Nanobody design against a Lacticaseibacillus RelE/ParE family toxin

Target sequence: MEIRFSSRKLARQLLDQSMRVRAFGWVRARRLAMRLDELTAAETLHEISRYPPVRLHILIGDRAGLCAVDVTANWRLVFAGANDYGVRTTDDAVTTKVLLIAVEDYH

Starting nanobody sequence: QVQLQESGGGLVQSGGSLRLSCAASRNISRPNIMGWYRQAPGNQRELVASILSDGITNYVDSVKGRFTISRDIAENTVYLQMNSLNPEDTAVYYCKGLKGHSETLKAYWGKGTQVTVSS

Folding the sequences together gives this model.
């Protein structure tokens, strides 16, 4: 899938290995690199695993309409999905574009 | 602009070995993940092995102990040594690299090289 970043700060943190390690530590930085590799290799979001360790899921509440994958047990990569036309969607079968929003701690 | 060229595919008997090479025409160092994927007919393309810029490797379970990914930074080349091949390893093997451009991250793929393992 095509990947875009919501901010220059997030892009630097995720694209540069030293910045990624500085921001998130060694374990999370490696997991984030793996998640980026998986997302770019998939044609649609439907190809991304819903099982551990990746556990793709849709967020609810004040984050409704966003998606996440796990980085570690307590950390996730949050993004929005869009179709080929750039229209936001949560239908993973037609999601071909990803806007990365945040890496965050959660429980 | 960025081109990946695979070589080293072919026909080999079960239990045999092959070495795949992937040369990049330009440095694709950011985010510095290179890897090998494979696709058999009727299947999704699957990760085989990847290598990070710090030299850390990842393998799919089915190839662990049989395949080795390595990188020659000076030649801008990644290799896949494939030992103890079996017919289930038959696929088109693709080299993949990631490159960041300002606010985007894009995968670059080679054309693929056929690996066929006869029983």
């Amino acid at each position: 899938m095509e990947i875009r970043f919501s901010s220059r700060k997030l892009a630097r943190q995720l694209l540069d290995q030293s910045m990624r390690v500085r921001a998130f530590g060694w374990v999370r930085a490696r997991r984030l690199a793996m998640r980026l590799d998986e997302l770019t290799a998939a044609e649609t979001l439907h190809e991304i695993s819903r099982y551990p360790p990746v556990r793709l899921h849709i967020l609810i509440g004040d984050r409704a309409g966003l998606c996440a994958v796990d980085v570690t047990a307590n950390w996730r990569l949050v993004f929005a999905g869009a179709n080929d036309y750039g229209v936001r969607t949560t239908d993973d079968a037609v999601t071909t574009k990803v806007l990365l929003i945040a890496v965050e701690d959660y429980h | 602009q960025v081109q990946l060229q695979e070589s080293g595919g072919g026909l080999v008997q079960s239990g045999g070995s092959l070495r795949l090479s992937c040369a990049a025409s330009r440095n694709i160092s950011r985010p510095n993940i290179m890897g090998w994927y494979r696709q058999a007919p009727g299947n999704q393309r699957e990760l085989v092995a990847s290598i990070l810029s710090d030299g850390i490797t990842n393998y799919v379970d089915s190839v662990k102990g049989r395949f080795t990914i390595s990188r020659d930074i000076a030649e801008n080349t990644v290799y896949l040594q494939m030992n103890s091949l079996n017919p289930e390893d038959t696929a088109v093997y693709y080299c993949k690299g990631l490159k960041g451009h300002s606010e985007t991250l894009k995968a670059y793929w080679g054309k693929g090289t056929q690996v066929t393992v006869s029983s």

The target is a RelE/ParE family toxin from a type II toxin-antitoxin system, and the binder is a 119-residue nanobody. Numbering is sequential along each chain, with no antibody scheme applied. The site spans the target's N-terminal strand, around Ile3 and Phe5, and a helical surface that includes Leu15, Gln17, Arg30, Ala33, Leu36, Asp37, Thr40 and Ala41. All three CDRs reach it, as do the binder's framework residues Tyr37 and Trp109.

Nothing here is measured in a lab: every structure and outcome is a computed prediction. Each mutant is made from, and compared with, the best design so far, called the reference.

With tyrosine in place of Ile56 in CDR2, predicted affinity for the target improves greatly. Both side chains lie against the target's Arg30, so the partner is unchanged. An aromatic ring offers arginine a broad, flat face and a possible cation-pi interaction, which may explain the gain. This mutant becomes the reference.

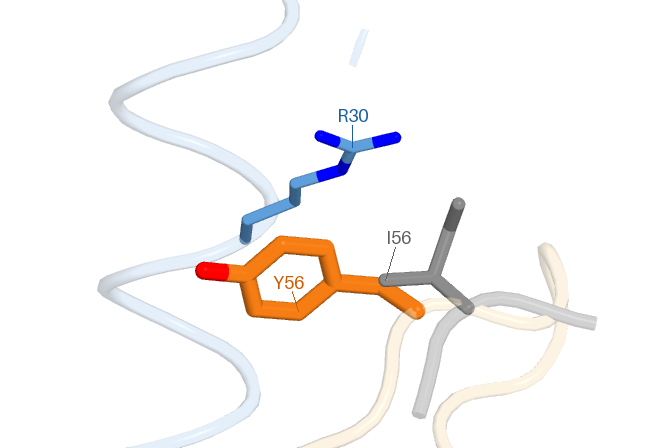
Tyrosine in place of Ile56 beside the target's Arg30, with the old side chain gray, the new one orange and target residues blue. Each close-up shows one of several predicted models, with close polar atoms joined by dashes; the discussion ignores those that don't recur across predictions.

The next mutant has arginine in place of Pro31 and histidine in place of Ile33 in CDR1, with lysine in place of Glu103 and serine in place of Ala107 in CDR3. Owing to these edits, the modelled complex weakens sharply. Pro31 rests on the target's Leu15, whereas the arginine finds no steady partner. His33 gains a hydrogen bond to the target's Asp37 but leaves Ala33, and Ser107 only grazes Thr40. Lys103 keeps the backbone hydrogen bond to the target's Phe5, but puts a positive charge beside Arg8, where the glutamate makes a salt bridge. The charge reversal is a plausible cause, though no edit is isolated. None is kept.

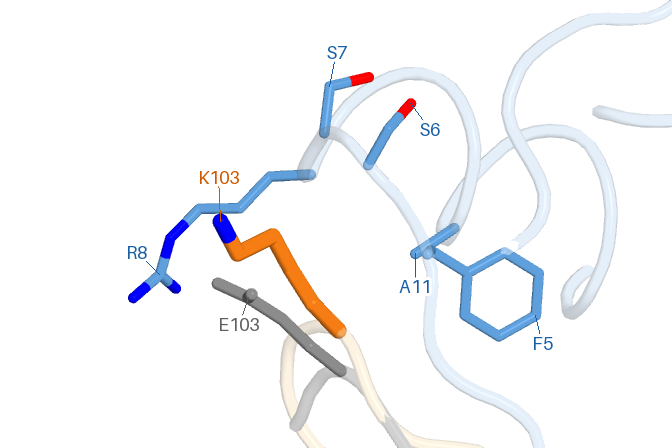
Lysine in place of Glu103, with the target's Phe5, Ser6, Ser7, Arg8 and Ala11.

Another mutant combines leucine in place of the binder's Arg30, tyrosine in place of Leu52, alanine in place of Lys106 and serine in place of Ala107. Its predicted affinity falls far below the reference, and it cannot be placed on the target with confidence. In the reference, the binder's Arg30 touches the target's Leu15, Leu52 sits against the target's Arg30 and Ala33, Ala107 meets Thr40, and Lys106 has no steady contact. A tyrosine might crowd the space at position 52, but without a reliable pose that remains a guess. The edits are dropped.

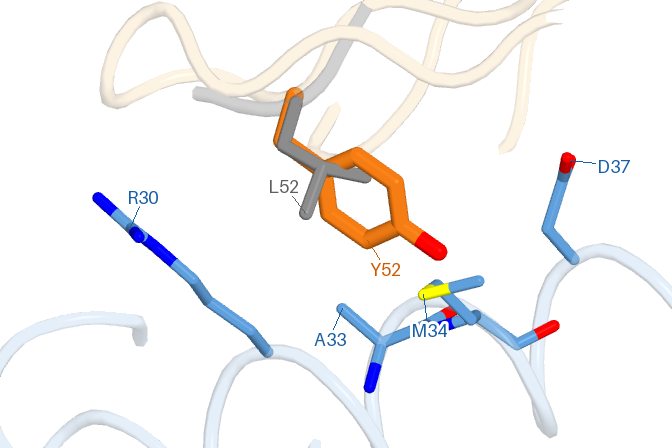
Tyrosine in place of Leu52, overlaid on the reference pose, with the target's Arg30, Ala33, Met34 and Asp37.

With serine in place of Leu52 in CDR2, the binder is predicted to hold the target much more loosely. Serine loses the leucine's contacts with the target's Arg30 and Ala33, probably because it is too short to reach them. The binder's Asp54 also loses its salt bridge to that arginine, and CDR1 shifts its contacts around the target's Leu15. New hydrogen bonds from the binder's Asn32 and Glu103 to the target backbone do not appear to compensate. Leu52 stays.

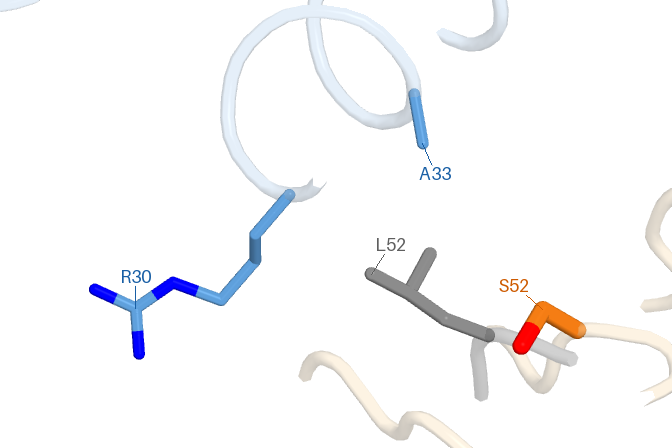
Serine in place of Leu52, with the target's Arg30 and Ala33.

After valine goes in place of Ile33 in CDR1, predicted affinity is about the same. One carbon smaller, valine still touches the target's Asp37 but no longer Ala33. The binder's Arg30 and Pro31 leave the target's Leu15, while Asn32 gains hydrogen bonds to the Leu15 backbone and the target's Arg20. CDR1 seems able to trade these contacts at little cost. The reference is unchanged.

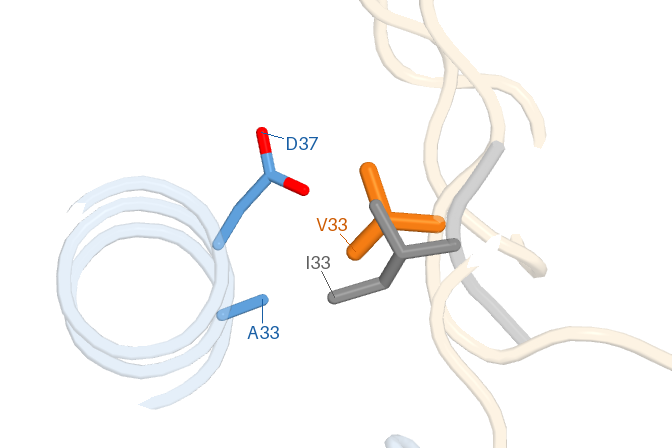
Valine in place of Ile33, with the target's Ala33 and Asp37.

Owing to valine in place of Leu105 in CDR3, the modelled complex weakens. Leucine makes a backbone hydrogen bond with the target's Ile3 and reaches into a largely hydrophobic pocket formed by Ile3, Phe5, Leu15, Leu36 and Thr40. Valine keeps the hydrogen bond but falls short of Leu36 and Thr40. The likely cost is a partly empty pocket, and Leu105 stays.

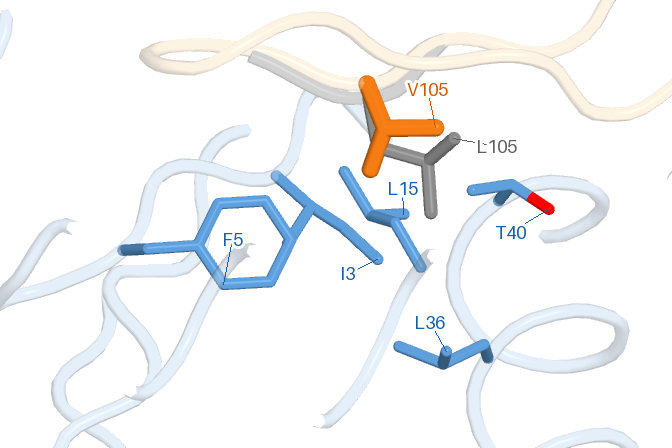
Valine in place of Leu105, with the target's Ile3, Phe5, Leu15, Leu36 and Thr40.

The mutant with glutamate in place of Leu52 roughly retains the reference's predicted affinity. Glutamate keeps the contacts with the target's Arg30 and Ala33 and adds salt bridges to Arg20 and Arg30. Those may only repay the cost of taking a charge out of water. Set beside the serine mutant, this suggests that reach matters more here than being hydrophobic. The edit is not carried forward.

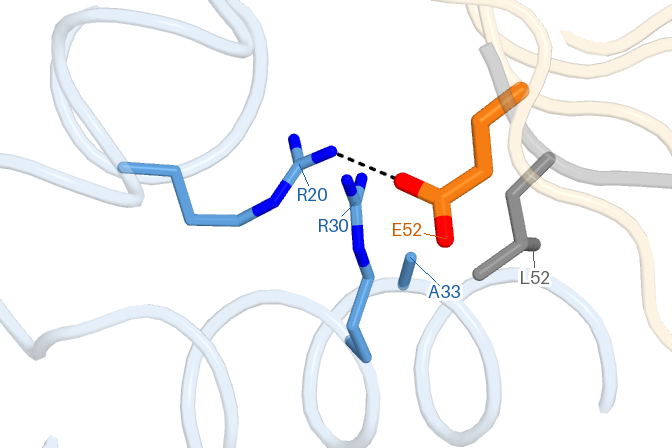
Glutamate in place of Leu52, with the target's Arg20, Arg30 and Ala33.

With glutamine in place of Leu105, the binder is expected to bind far more loosely, and no dependable pose emerges. Glutamine has enough length for the pocket that leucine fills, but its amide needs hydrogen-bond partners that the target's Ile3, Phe5, Leu15 and Leu36 side chains cannot supply. The pocket probably needs nonpolar character as well as size. The reference stands.

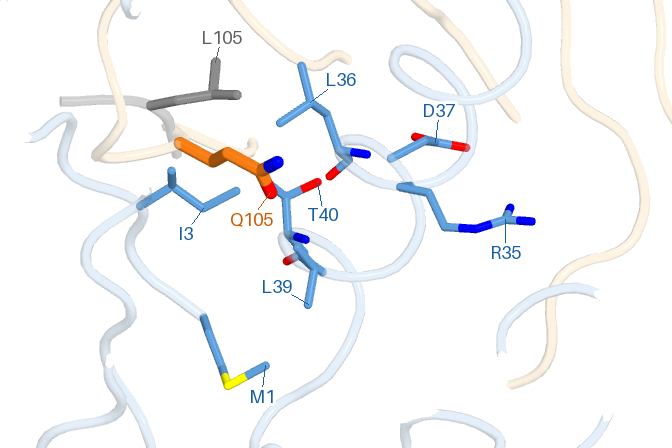
Glutamine in place of Leu105, overlaid on the reference pose, with target residues including Ile3, Leu36 and Thr40.

Predicted affinity after putting serine in place of Leu98 in CDR3 is essentially unchanged. Leucine leans on the target's Thr40, which serine hardly reaches. The binder's Lys96 loses its hydrogen bond to the backbone of the target's Asp37, and the binder's Asn58 picks up Met34. Unlike the leucine at 105, this one seems to contribute little. The edit is not kept.

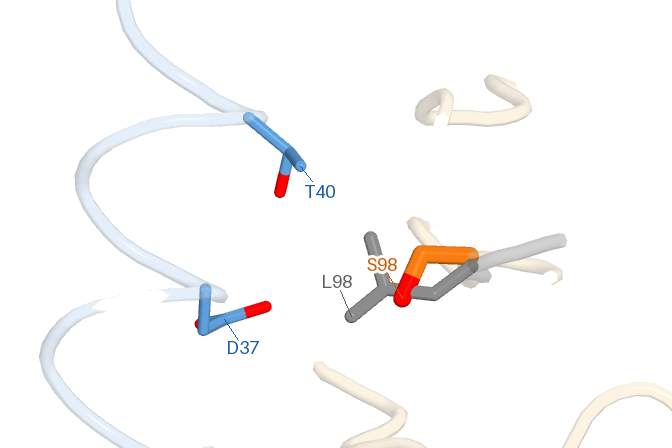
Serine in place of Leu98, with the target's Asp37 and Thr40.

Owing to aspartate in place of His101 in CDR3, the modelled complex strengthens. Histidine has no steady target contact, and aspartate only brushes the target's Phe5, Ala11 and Leu15. The binder's Glu103 also loses its backbone hydrogen bond to Phe5. These contacts do not explain the gain, although a change in loop shape or charge might. This mutant becomes the reference.

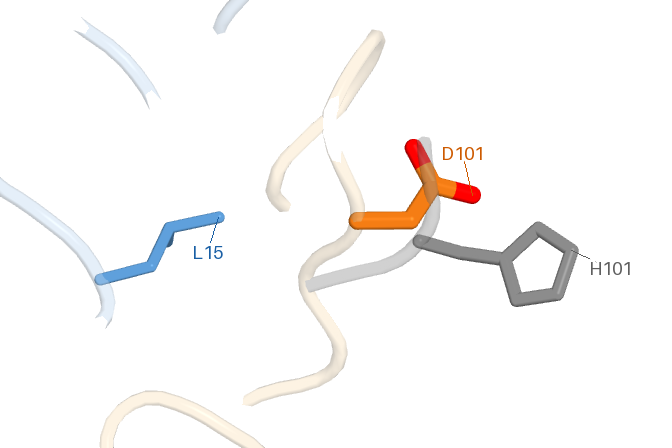
Aspartate in place of His101, with the target's Leu15.

The mutant with isoleucine in place of Asn32 in CDR1 keeps about the same predicted affinity as the reference. Asparagine has no steady partner in the reference, while isoleucine finds suitably nonpolar ones in the target's Leu15 and Ala33. However, the binder's Ile33 leaves Ala33, Leu105 loses its backbone hydrogen bond to the target's Ile3, and Lys106 leaves Glu2. Gains and losses may cancel, and the reference keeps Asn32.

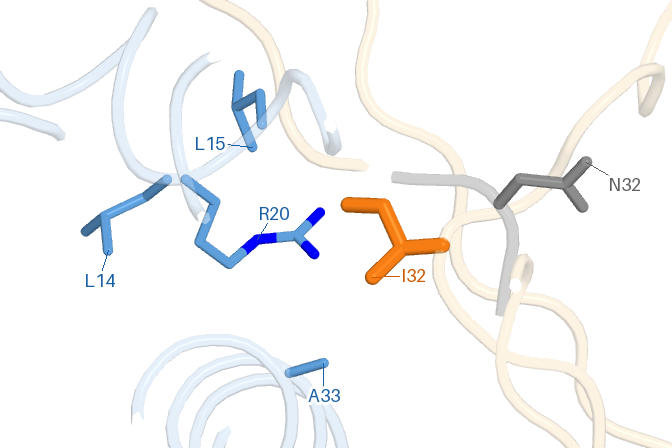
Isoleucine in place of Asn32, with the target's Leu14, Leu15, Arg20 and Ala33.

With glycine in place of Ala107 in CDR3, the binder is predicted to bind much as the reference does. Removing the methyl group leaves only a faint contact with the target's Thr40, and the binder's Ile33 again leaves the target's Ala33. Neither contact appears important, and Ala107 stays.

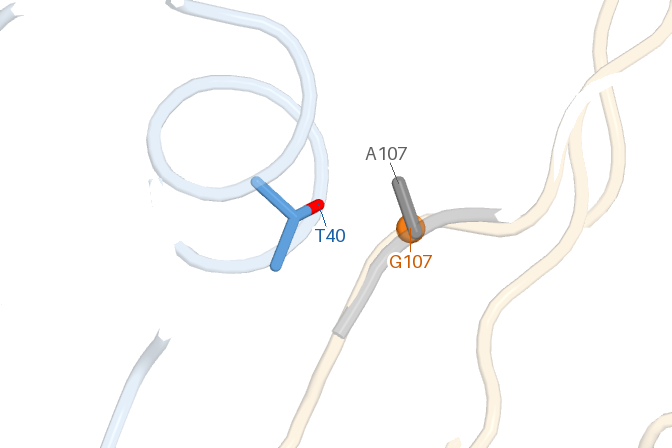
Glycine in place of Ala107, with the target's Thr40.

The next mutant has glycine in place of Pro31, isoleucine in place of Asn32, glycine in place of Ser53 and arginine in place of Lys106. Its predicted affinity improves. In CDR1, Gly31 gives up the proline's contact with the target's Leu15 and makes a backbone hydrogen bond to Arg20, while Ile32 takes over at Leu15. In CDR2, Gly53 loses the serine's hydrogen bond to the target's Gln17. In CDR3, Arg106 touches the target's Glu2 as lysine does and adds a salt bridge to it, though close to the positive Arg4. A more flexible CDR1 may seat the isoleucine better, but Ile32 alone makes little difference and no single edit can take the credit. All four enter the reference.

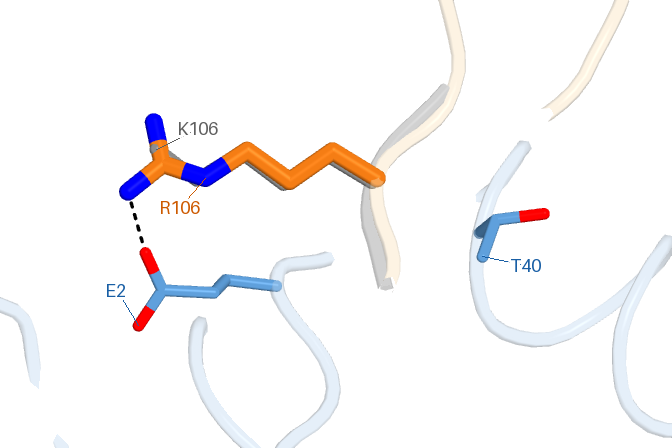
Arginine in place of Lys106, with the target's Glu2 and Thr40.

Owing to threonine in place of Leu105, the modelled complex weakens greatly. Threonine keeps the backbone hydrogen bond to the target's Ile3, but its side chain reaches only Phe5 and Leu15, losing Ile3, Leu36 and Thr40. The neighboring Arg106 also loses its packing against the target's Glu2. Threonine is short like valine and polar like glutamine, and probably suffers on both counts. Leu105 stays.

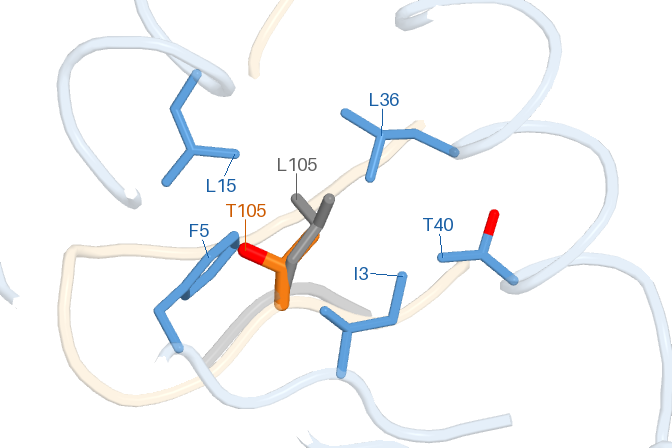
Threonine in place of Leu105, with the target's Ile3, Phe5, Leu15, Leu36 and Thr40.

A further mutant carries glutamine in place of Asp54, asparagine in place of Lys96, tryptophan in place of Glu103 and valine in place of Leu105. Its predicted affinity drops far below the reference, and its position on the target is uncertain. The edits remove the charges behind two salt bridges, from Asp54 to the target's Arg30 and from Lys96 to the target's Asp37. Lys96 also hydrogen bonds to the target's Thr40, whereas Glu103 only skims the N-terminal strand in the reference. Valine at 105 is unfavorable in its own mutant, but the shares of the other edits are unknown. None is kept.

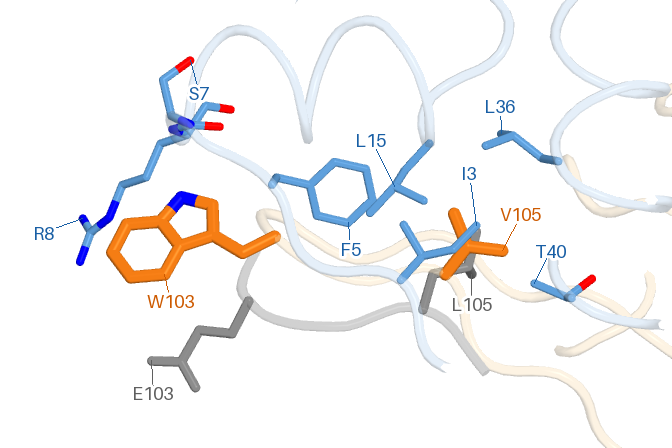
Valine in place of Leu105 and tryptophan in place of Glu103, overlaid on the reference pose, with target residues including Ile3, Phe5, Arg8, Leu15 and Leu36.

With lysine back in place of Arg106, the binder is predicted to bind about as tightly as the reference. Lysine still touches the target's Glu2, with neither the salt bridge nor the close approach to Arg4. This suggests that the earlier four-edit gain comes mainly from the changes at binder positions 31, 32 and 53. The reference keeps Arg106.

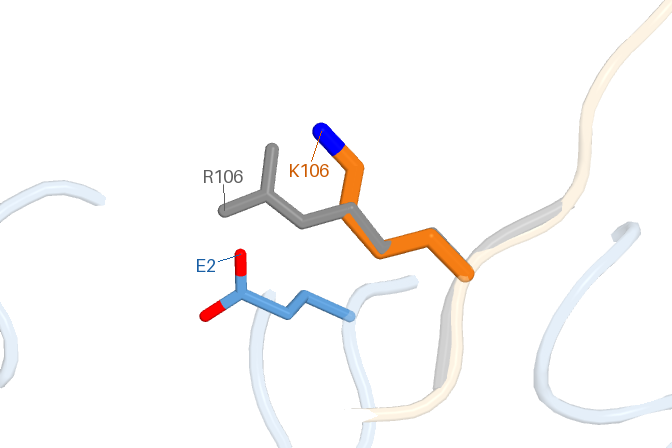
Lysine in place of Arg106, with the target's Glu2.

The best design overall differs from the start by Gly31, Ile32, Gly53, Tyr56, Asp101 and Arg106. Its interface is modelled with confidence, and its predicted affinity is far better than the starting nanobody's.

Final sequence: QVQLQESGGGLVQSGGSLRLSCAASRNISRGIIMGWYRQAPGNQRELVASILGDGYTNYVDSVKGRFTISRDIAENTVYLQMNSLNPEDTAVYYCKGLKGDSETLRAYWGKGTQVTVSS

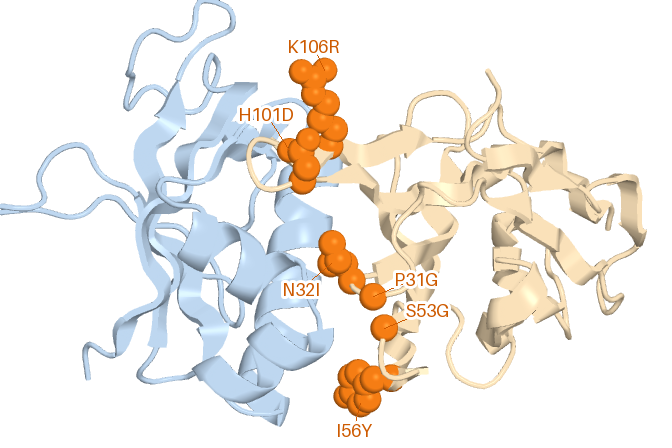
The final complex, with the target pale blue, the binder pale orange and the side chains that differ from the start as orange spheres.

Against this target, the predictions favor two anchors. One is leucine at binder position 105, filling the pocket of Ile3, Phe5, Leu15, Leu36 and Thr40, where shorter or polar replacements all fare worse. The other is CDR2 around the target's Arg30, with tyrosine at 56 and a side chain of sufficient reach, leucine or glutamate, at 52. The binder's Asp54, Lys96, Tyr37 and Trp109 add contacts with the target's Arg30, Asp37, Thr40 and Ala41, though none is tested alone.

The predictions also favor aspartate at binder position 101, for reasons the contacts leave open, and Gly31, Ile32 and Gly53 as a set. Positions 33, 98 and 107 tolerate a smaller side chain, and 106 takes lysine or arginine. They argue against serine at 52, against shrinking Leu105 or making it polar and, less certainly, against placing a positive charge beside the target's Arg8 or removing the charges at binder positions 54 and 96.